The target was a thioredoxin from the Terrabacteria group: MAIVHATSQSFKEDTQKGLVLVDFWATWCGPCRMLAPVLEELDADMQDVTIVKVDVDANPEIAGAFQVQSIPTLVLFKDGEPVNKTMGFMPKDALKEFVESN

The starting design was a 73-residue minibinder: DDDELFEDPLRIGVRLQLLVEYGIKDKRERREIAEEFMDAYRDAVRRNGGRRLSTRRLRRLQDRELRRIVRRR

The two are predicted to dock like this:
């Protein structure tokens, strides 16, 4: 499982290649904890997507730069370009559709 | 050094905002606007003694400057 945990220093590199799904999360966030196993399943099922996680408590400056106001927030990247955003828990099928719609 | 590394996430966050809030679908246009914003950001940092802006002040700058730049186009 190659889920990446980003920092301000690594964020550009972590998101610049291919299809990347970024998850803004925090340990105190119940829906985020429910989403974590769904992301693990997606990672196992979809070989072409990289999961990148940003802990908003550890990286408040990144959360601020993205104006994250609720968590979980998911941002989809394609070759370094953000292409879509959604918020809140979603089951695997919905998450797969979100990733594949771009 | 830290400010330089922060510019990458900020530039990317600005491009996301242009897509989702302003509906700018063209990638090249979003990148051009983001670079124009980064010029304004660097000017604001210089006036702040070279130090990074607070999160609140940064958000206000982003909202104000992106609105100004997009409106001009």
């Amino acid at each position: 499982m190659a889920i990446v945990h980003a920092t301000s220093q690594s964020f550009k590199e972590d998101t610049q290649k291919g299809l990347v799904l970024v998850d803004f999360w925090a340990t105190w966030c119940g829906p985020c904890r429910m989403l974590a196993p769904v992301l693990e399943e997606l990672d196992a099922d979809m070989q072409d997507v990289t999961i990148v996680k940003v802990d908003v408590d550890a990286n408040p400056e990144i959360a601020g730069a993205f104006q994250v106001q609720s968590i979980p927030t998911l941002v989809l990247f394609k070759d370094g370009e953000p292409v879509n955003k959604t918020m809140g828990f979603m089951p695997k099928d919905a998450l797969k559709e979100f990733v594949e719609s771009n | 050094d830290d400010d330089e590394l922060f510019e990458d996430p900020l530039r990317i966050g600005v491009r996301l905002q242009l897509l989702v809030e302003y509906g700018i679908k063209d990638k090249r246009e979003r990148r051009e606007i983001a670079e124009e914003f980064m010029d304004a950001y660097r000017d604001a940092v210089r006036r702040n003694g070279g130090r990074r802006l607070s999160t609140r002040r940064l958000r206000r700058l982003q909202d104000r400057e992106l609105r100004r730049i997009v409106r001009r186009r």

Let's begin with the site. The binder's first helix lay across a largely hydrophobic patch, where target F11, A65 and F66, on helices, met V75, F77 and P82, on strands. The second helix brought basic side chains to target E81, and the third reached a target loop at Q67. Every structure and outcome here was computed rather than measured, with each effect judged by comparing predicted interfaces. Each round started from the best design so far, which we'll call the parent.

## Round 1: L16→V

We begin with L16→V in the binder's first helix, and the predicted effect was negative. Leucine had reached target F66, V75, P82 and K85, while valine kept only F66 and P82. Binder I12 also lost target P82. Valine was probably too short to span the patch, and leucine stayed.

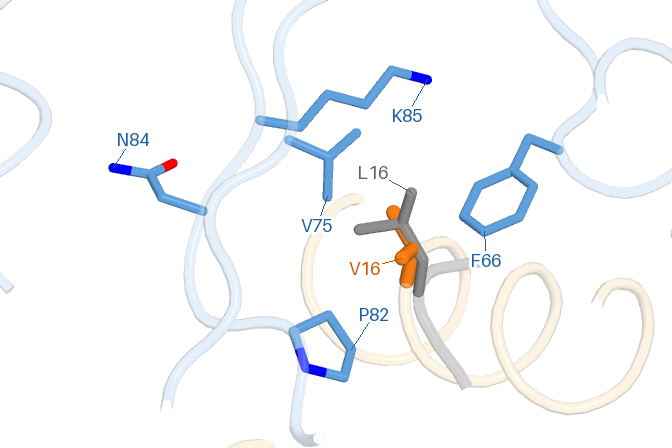
L16→V beside target F66, V75, P82 and K85, with the old side chain in gray, the new one in orange and target residues in blue. Throughout, dashed lines are the polar contacts of just the one model drawn; a bond that most other predictions lack is treated as absent in the text.

## Round 2: R30→Q

R30→Q, in the second helix, gave a large predicted loss. Arginine had formed a salt bridge with target E81, and with neutral glutamine the binder could no longer be placed reliably. That suggested this charge pair helped anchor the complex, even though binder R15 and R31 also paired with E81. The parent was unchanged.

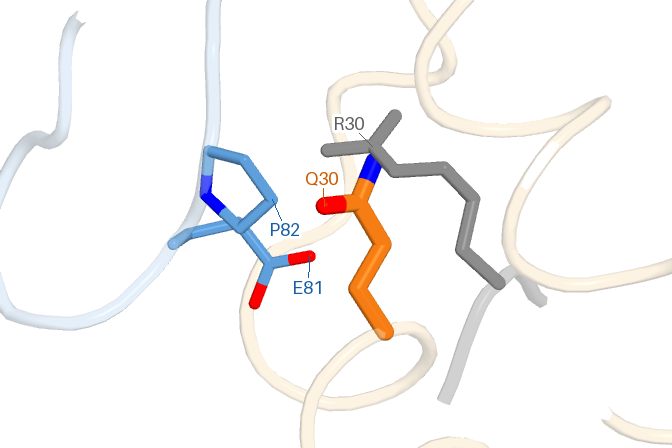
R30→Q near target E81 and P82, with the variant laid onto the parent's pose.

## Round 3: L16→F

Back in the first helix, L16→F was predicted to be tolerated. The ring covered target F66, V75, P82 and K85, as leucine had, which fits a need for hydrophobic reach. Binder Q62 gained a hydrogen bond to the backbone of target A65, while binder I12 lost target P82. With no net advantage, the edit was set aside.

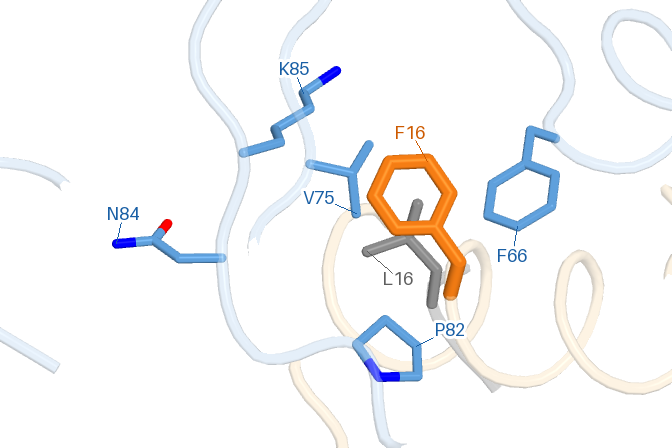
L16→F among target F66, V75, P82, N84 and K85.

## Round 4: L10→I and R31→E

With L10→I in the first helix and R31→E in the second, the modelled interface deteriorated sharply. L10 had rested on target A65 and R31 had paired with target E81, but the variant had no dependable position and was dropped. Repulsion between the two glutamates was a plausible cause, though neither edit was tested alone.

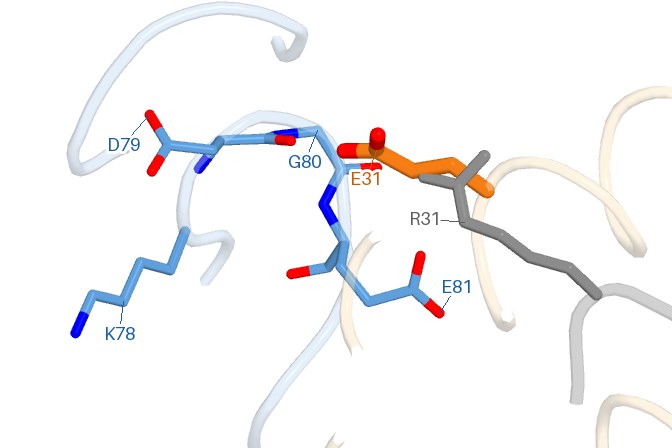
R31→E near target D79, G80 and E81, superimposed on the parent's pose.

## Round 5: I12→V and L19→R

Two first-helix edits, I12→V and L19→R, brought a predicted gain. Valine gave up target F11 but held F66, F77 and P82. Arginine still lay against target V83 and added a hydrogen bond to its backbone, showing how a long side chain with a polar tip can do both jobs.

Binder L16 and V20 also picked up target N84, while binder R15 lost its hydrogen bond to target G80. We can't divide the credit, and both edits entered the new parent.

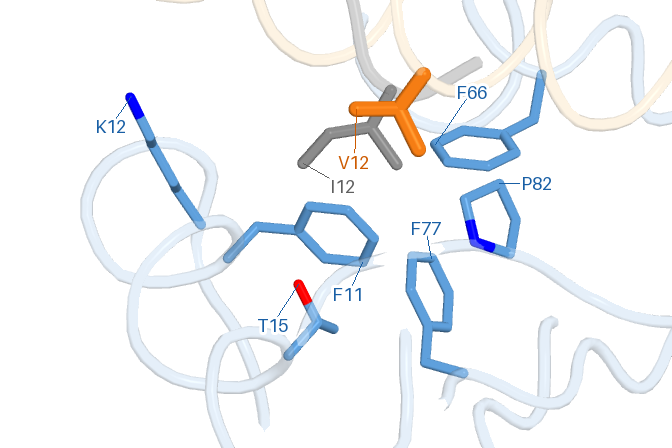
I12→V beside target F11, F66, F77 and P82.

## Round 6: L10→V and R19→L

Pairing L10→V with the reversal R19→L was predicted to be damaging. Valine only grazed target A65, and leucine touched target V83 without the backbone hydrogen bond. Binder F6 and P9 lost A65 too. New third-helix contacts apparently could not make up for a looser first helix, so the parent stood.

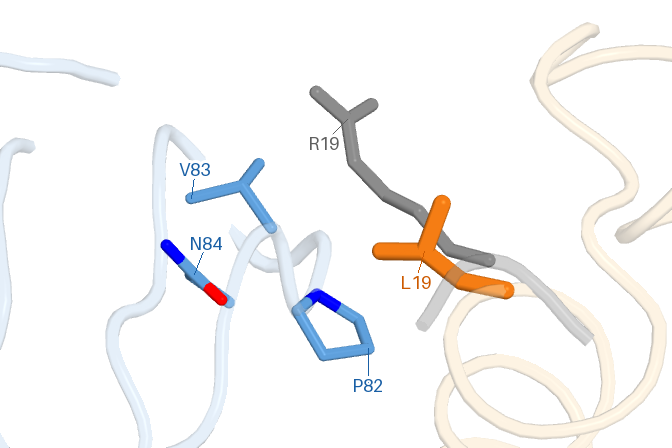
R19→L beside target P82, V83 and N84.

## Round 7: G13→W, R19→W and V20→S

Next came G13→W, R19→W and V20→S, all in the first helix, and the predicted effect was strongly negative. W13 reached target F66 and Q67, but binder L16 lost F66, perhaps crowded out by the large ring. W19 met target V83 and N84 without arginine's hydrogen bond, and S20 gave up valine's contact with N84. Any of these could have contributed, and none was kept.

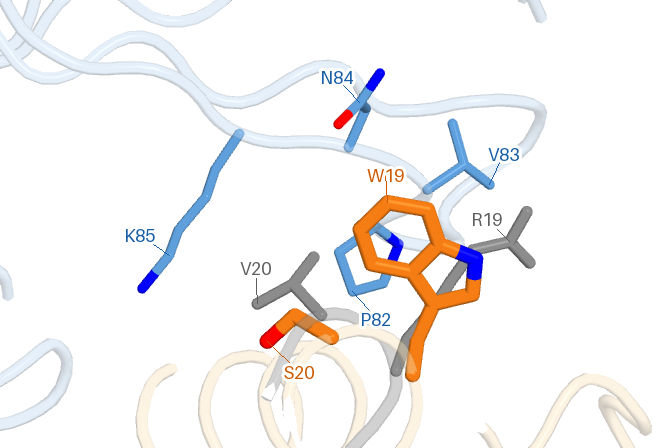
R19→W and V20→S along target P82, V83, N84 and K85.

## Round 8: P9→I

The single edit P9→I was predicted to be advantageous. Proline had touched target A65 and F66, and isoleucine kept both while extending to target S8 and I62. Binder Q62 also gained a hydrogen bond to target Q67. Better filling of this hydrophobic corner was the likely reason, and replacing proline may also have suited the first helix. I9 joined the parent.

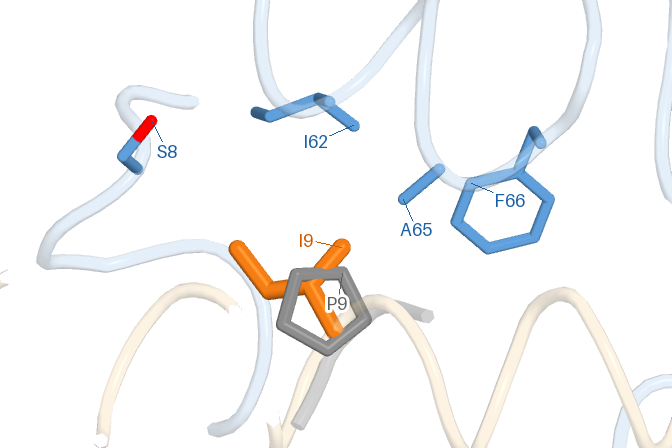
P9→I among target S8, I62, A65 and F66.

## Round 9: I9→F and L10→I

I9→F with L10→I left the modelled interface about level. Phenylalanine traded target A65 and F66 for F11, and I10 scarcely reached A65. Binder R19 lost its hydrogen bond to target V83, so that bond seemed dispensable in this setting. The parent was retained, but seeing L10→I tolerated here pointed more suspicion at the charge reversal in round 4.

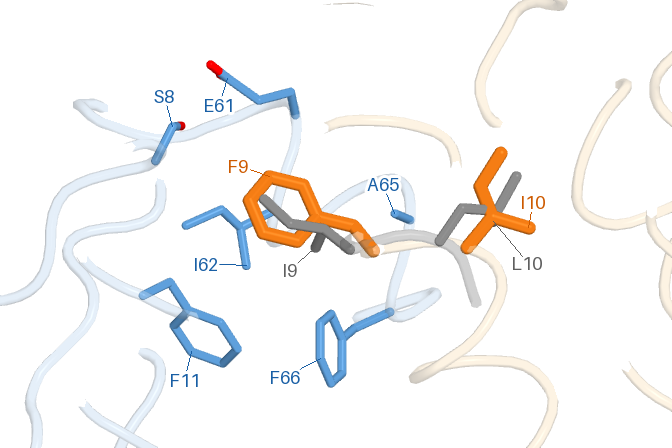
I9→F and L10→I near target S8, F11, I62, A65 and F66.

## Round 10: I9→R and L16→K

I9→R and L16→K together were predicted to be severely damaging. No trustworthy arrangement emerged, so we have only the old contacts to go on. I9 had sat against target I62 and F66, and L16 against target F66, V75 and P82. Burying charges on such nonpolar surfaces probably cost too much, and both edits were discarded.

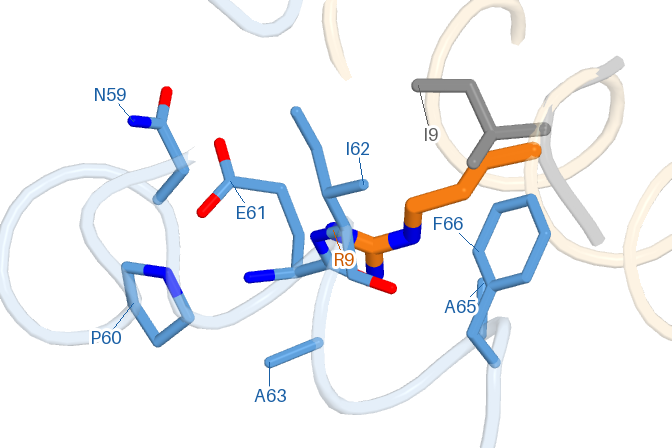
I9→R near target I62, A65 and F66, overlaid on the parent's pose.

## Round 11: L5→E and V12→Y

For L5→E and V12→Y in the first helix, the predicted effect was neutral. Glutamate kept target Q9 but lost S8. Tyrosine added target F11 and K12 to valine's contacts with F66, F77 and P82. Position 12 evidently had room for a ring, although the two edits might have offset each other. Neither went forward.

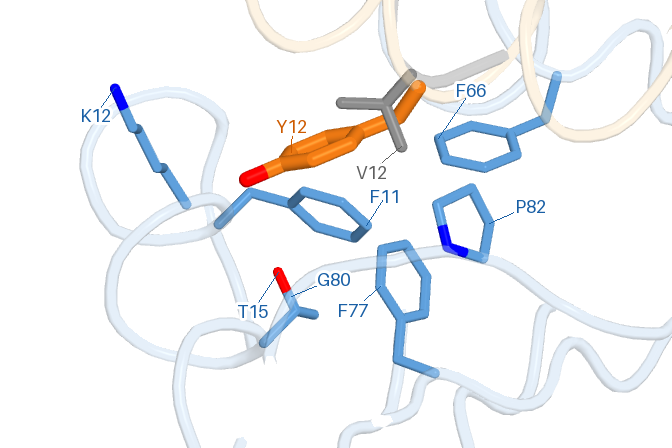
V12→Y among target F11, K12, F66, F77 and P82.

## Round 12: F6→K

F6→K, early in the first helix, produced a predicted loss. Lysine kept phenylalanine's contact with target E61 and even added a salt bridge, but binder I9 lost target F66. A charge pair at the rim competes with water, and may have been worth less than the ring's packing. F6 stayed.

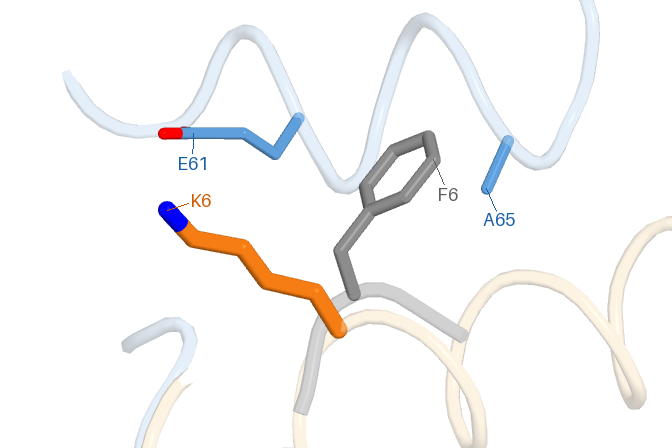
F6→K beside target E61 and A65.

## Round 13: G13→A, T55→V and L61→F

With G13→A in the first helix, plus T55→V and L61→F in the third, the modelled interface improved. Alanine settled against target A65 and F66, which glycine had only brushed. V55 just skimmed target P60, E61 and G64, and binder position 61 had no lasting target contact before or after.

Elsewhere, binder D2 gained a hydrogen bond to target Q9, and binder D8 met target K12. Alanine can fill a small gap and favors a helix, which made it an attractive explanation, but it was never isolated. All three edits passed into the parent.

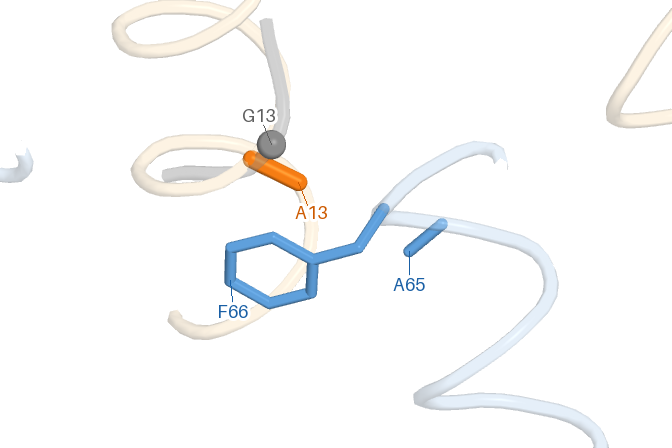
G13→A beside target A65 and F66.

## Round 14: D8→L and I9→Y

The predicted effect of D8→L with I9→Y was negative. Leucine still touched target K12 but could not form aspartate's salt bridge. Tyrosine made hydrogen bonds to the backbone of target S8 and K12, yet left F66, while binder L10 and A13 both lost target A65. The new bonds apparently did not repay those losses, and the parent remained.

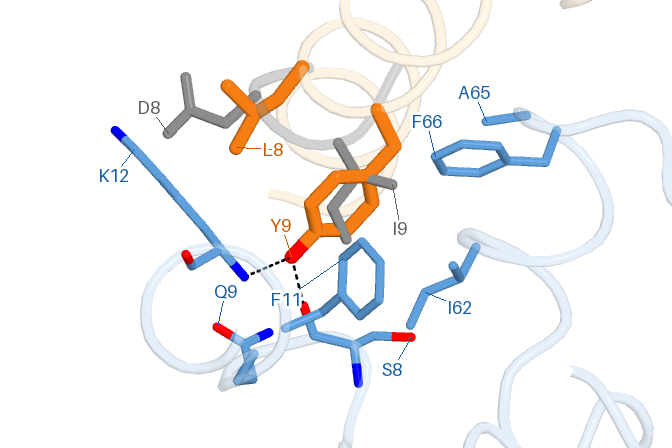
D8→L and I9→Y near target S8, F11, K12, I62 and F66.

## Round 15: A13→V and L16→I

A13→V and L16→I led to a large predicted loss. The parent's A13 and L16 had both touched target F66, whereas the variant could not be positioned with any certainty. Both new side chains branch right next to the backbone, which may have crowded the interface or strained the helix, but there were no contacts to confirm that. The pair was rejected.

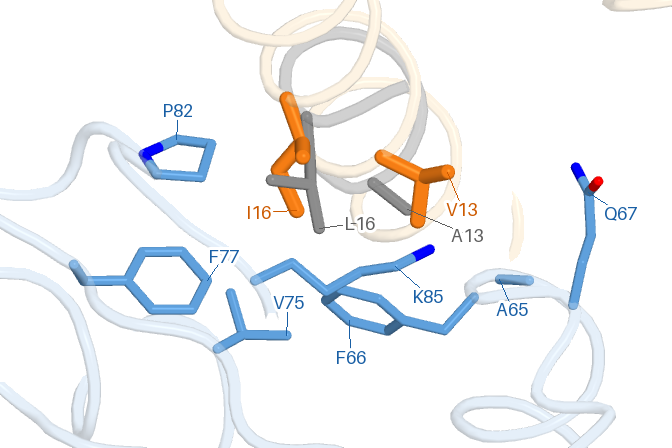
A13→V and L16→I near target A65, F66, V75 and P82, placed on the parent's pose.

## Round 16: L5→F and F6→W

L5→F and F6→W were predicted to be tolerated. The larger side chains met the same target residues as before, Q9 for F5, and E61 and A65 for W6. Binder L58 gained target A65, while binder I9 lost target F66. Extra bulk at this edge seemed to offer little, and the parent was kept.

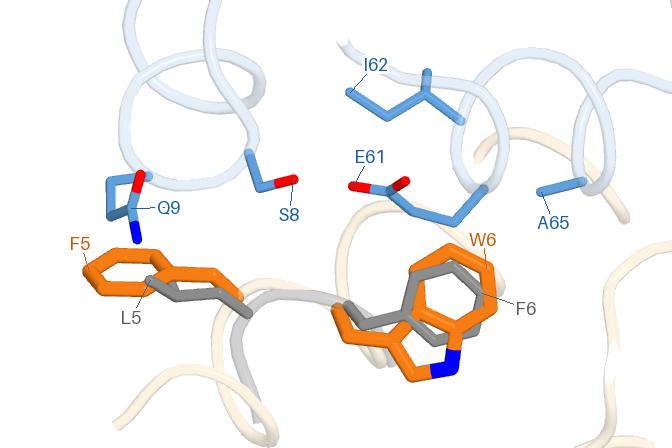
L5→F and F6→W near target Q9, E61 and A65.

## What the predictions favored

The best design was the parent from round 13, carrying P9→I, I12→V, G13→A, L19→R, T55→V and L61→F. It had a confidently modelled interface and showed a large predicted gain over the start.

Here is its sequence: DDDELFEDILRVAVRLQLRVEYGIKDKRERREIAEEFMDAYRDAVRRNGGRRLSVRRLRRFQDRELRRIVRRR

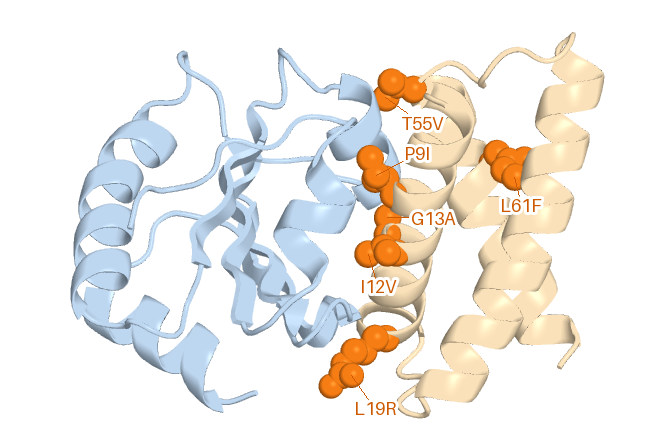
The whole final complex, with the target in pale blue, the binder in pale orange and side chains that differ from the start as orange spheres.

So what did this target want? The predictions favored a hydrophobic helix face fitted around target F66. On the binder, that meant isoleucine at 9, a small alanine at 13, and the reach of leucine or phenylalanine at 16. Position 12 looked more forgiving, accommodating isoleucine, valine or tyrosine, and position 6 did better with an aromatic ring than with lysine.

Around that core, the favored designs kept binder R15, R30 and R31 paired with target E81, with the clearest evidence for R30. Binder D8 against target K12 and binder R19 at the backbone of target V83 had support only from combined edits. In the third helix, R59 and Q62 lay against target Q67.

The predictions argued against removing positive charge near target E81 or shortening binder position 16. With less certainty about the individual edits, they also disfavored charges at binder positions 9 and 16, and bulky or branched side chains at 13.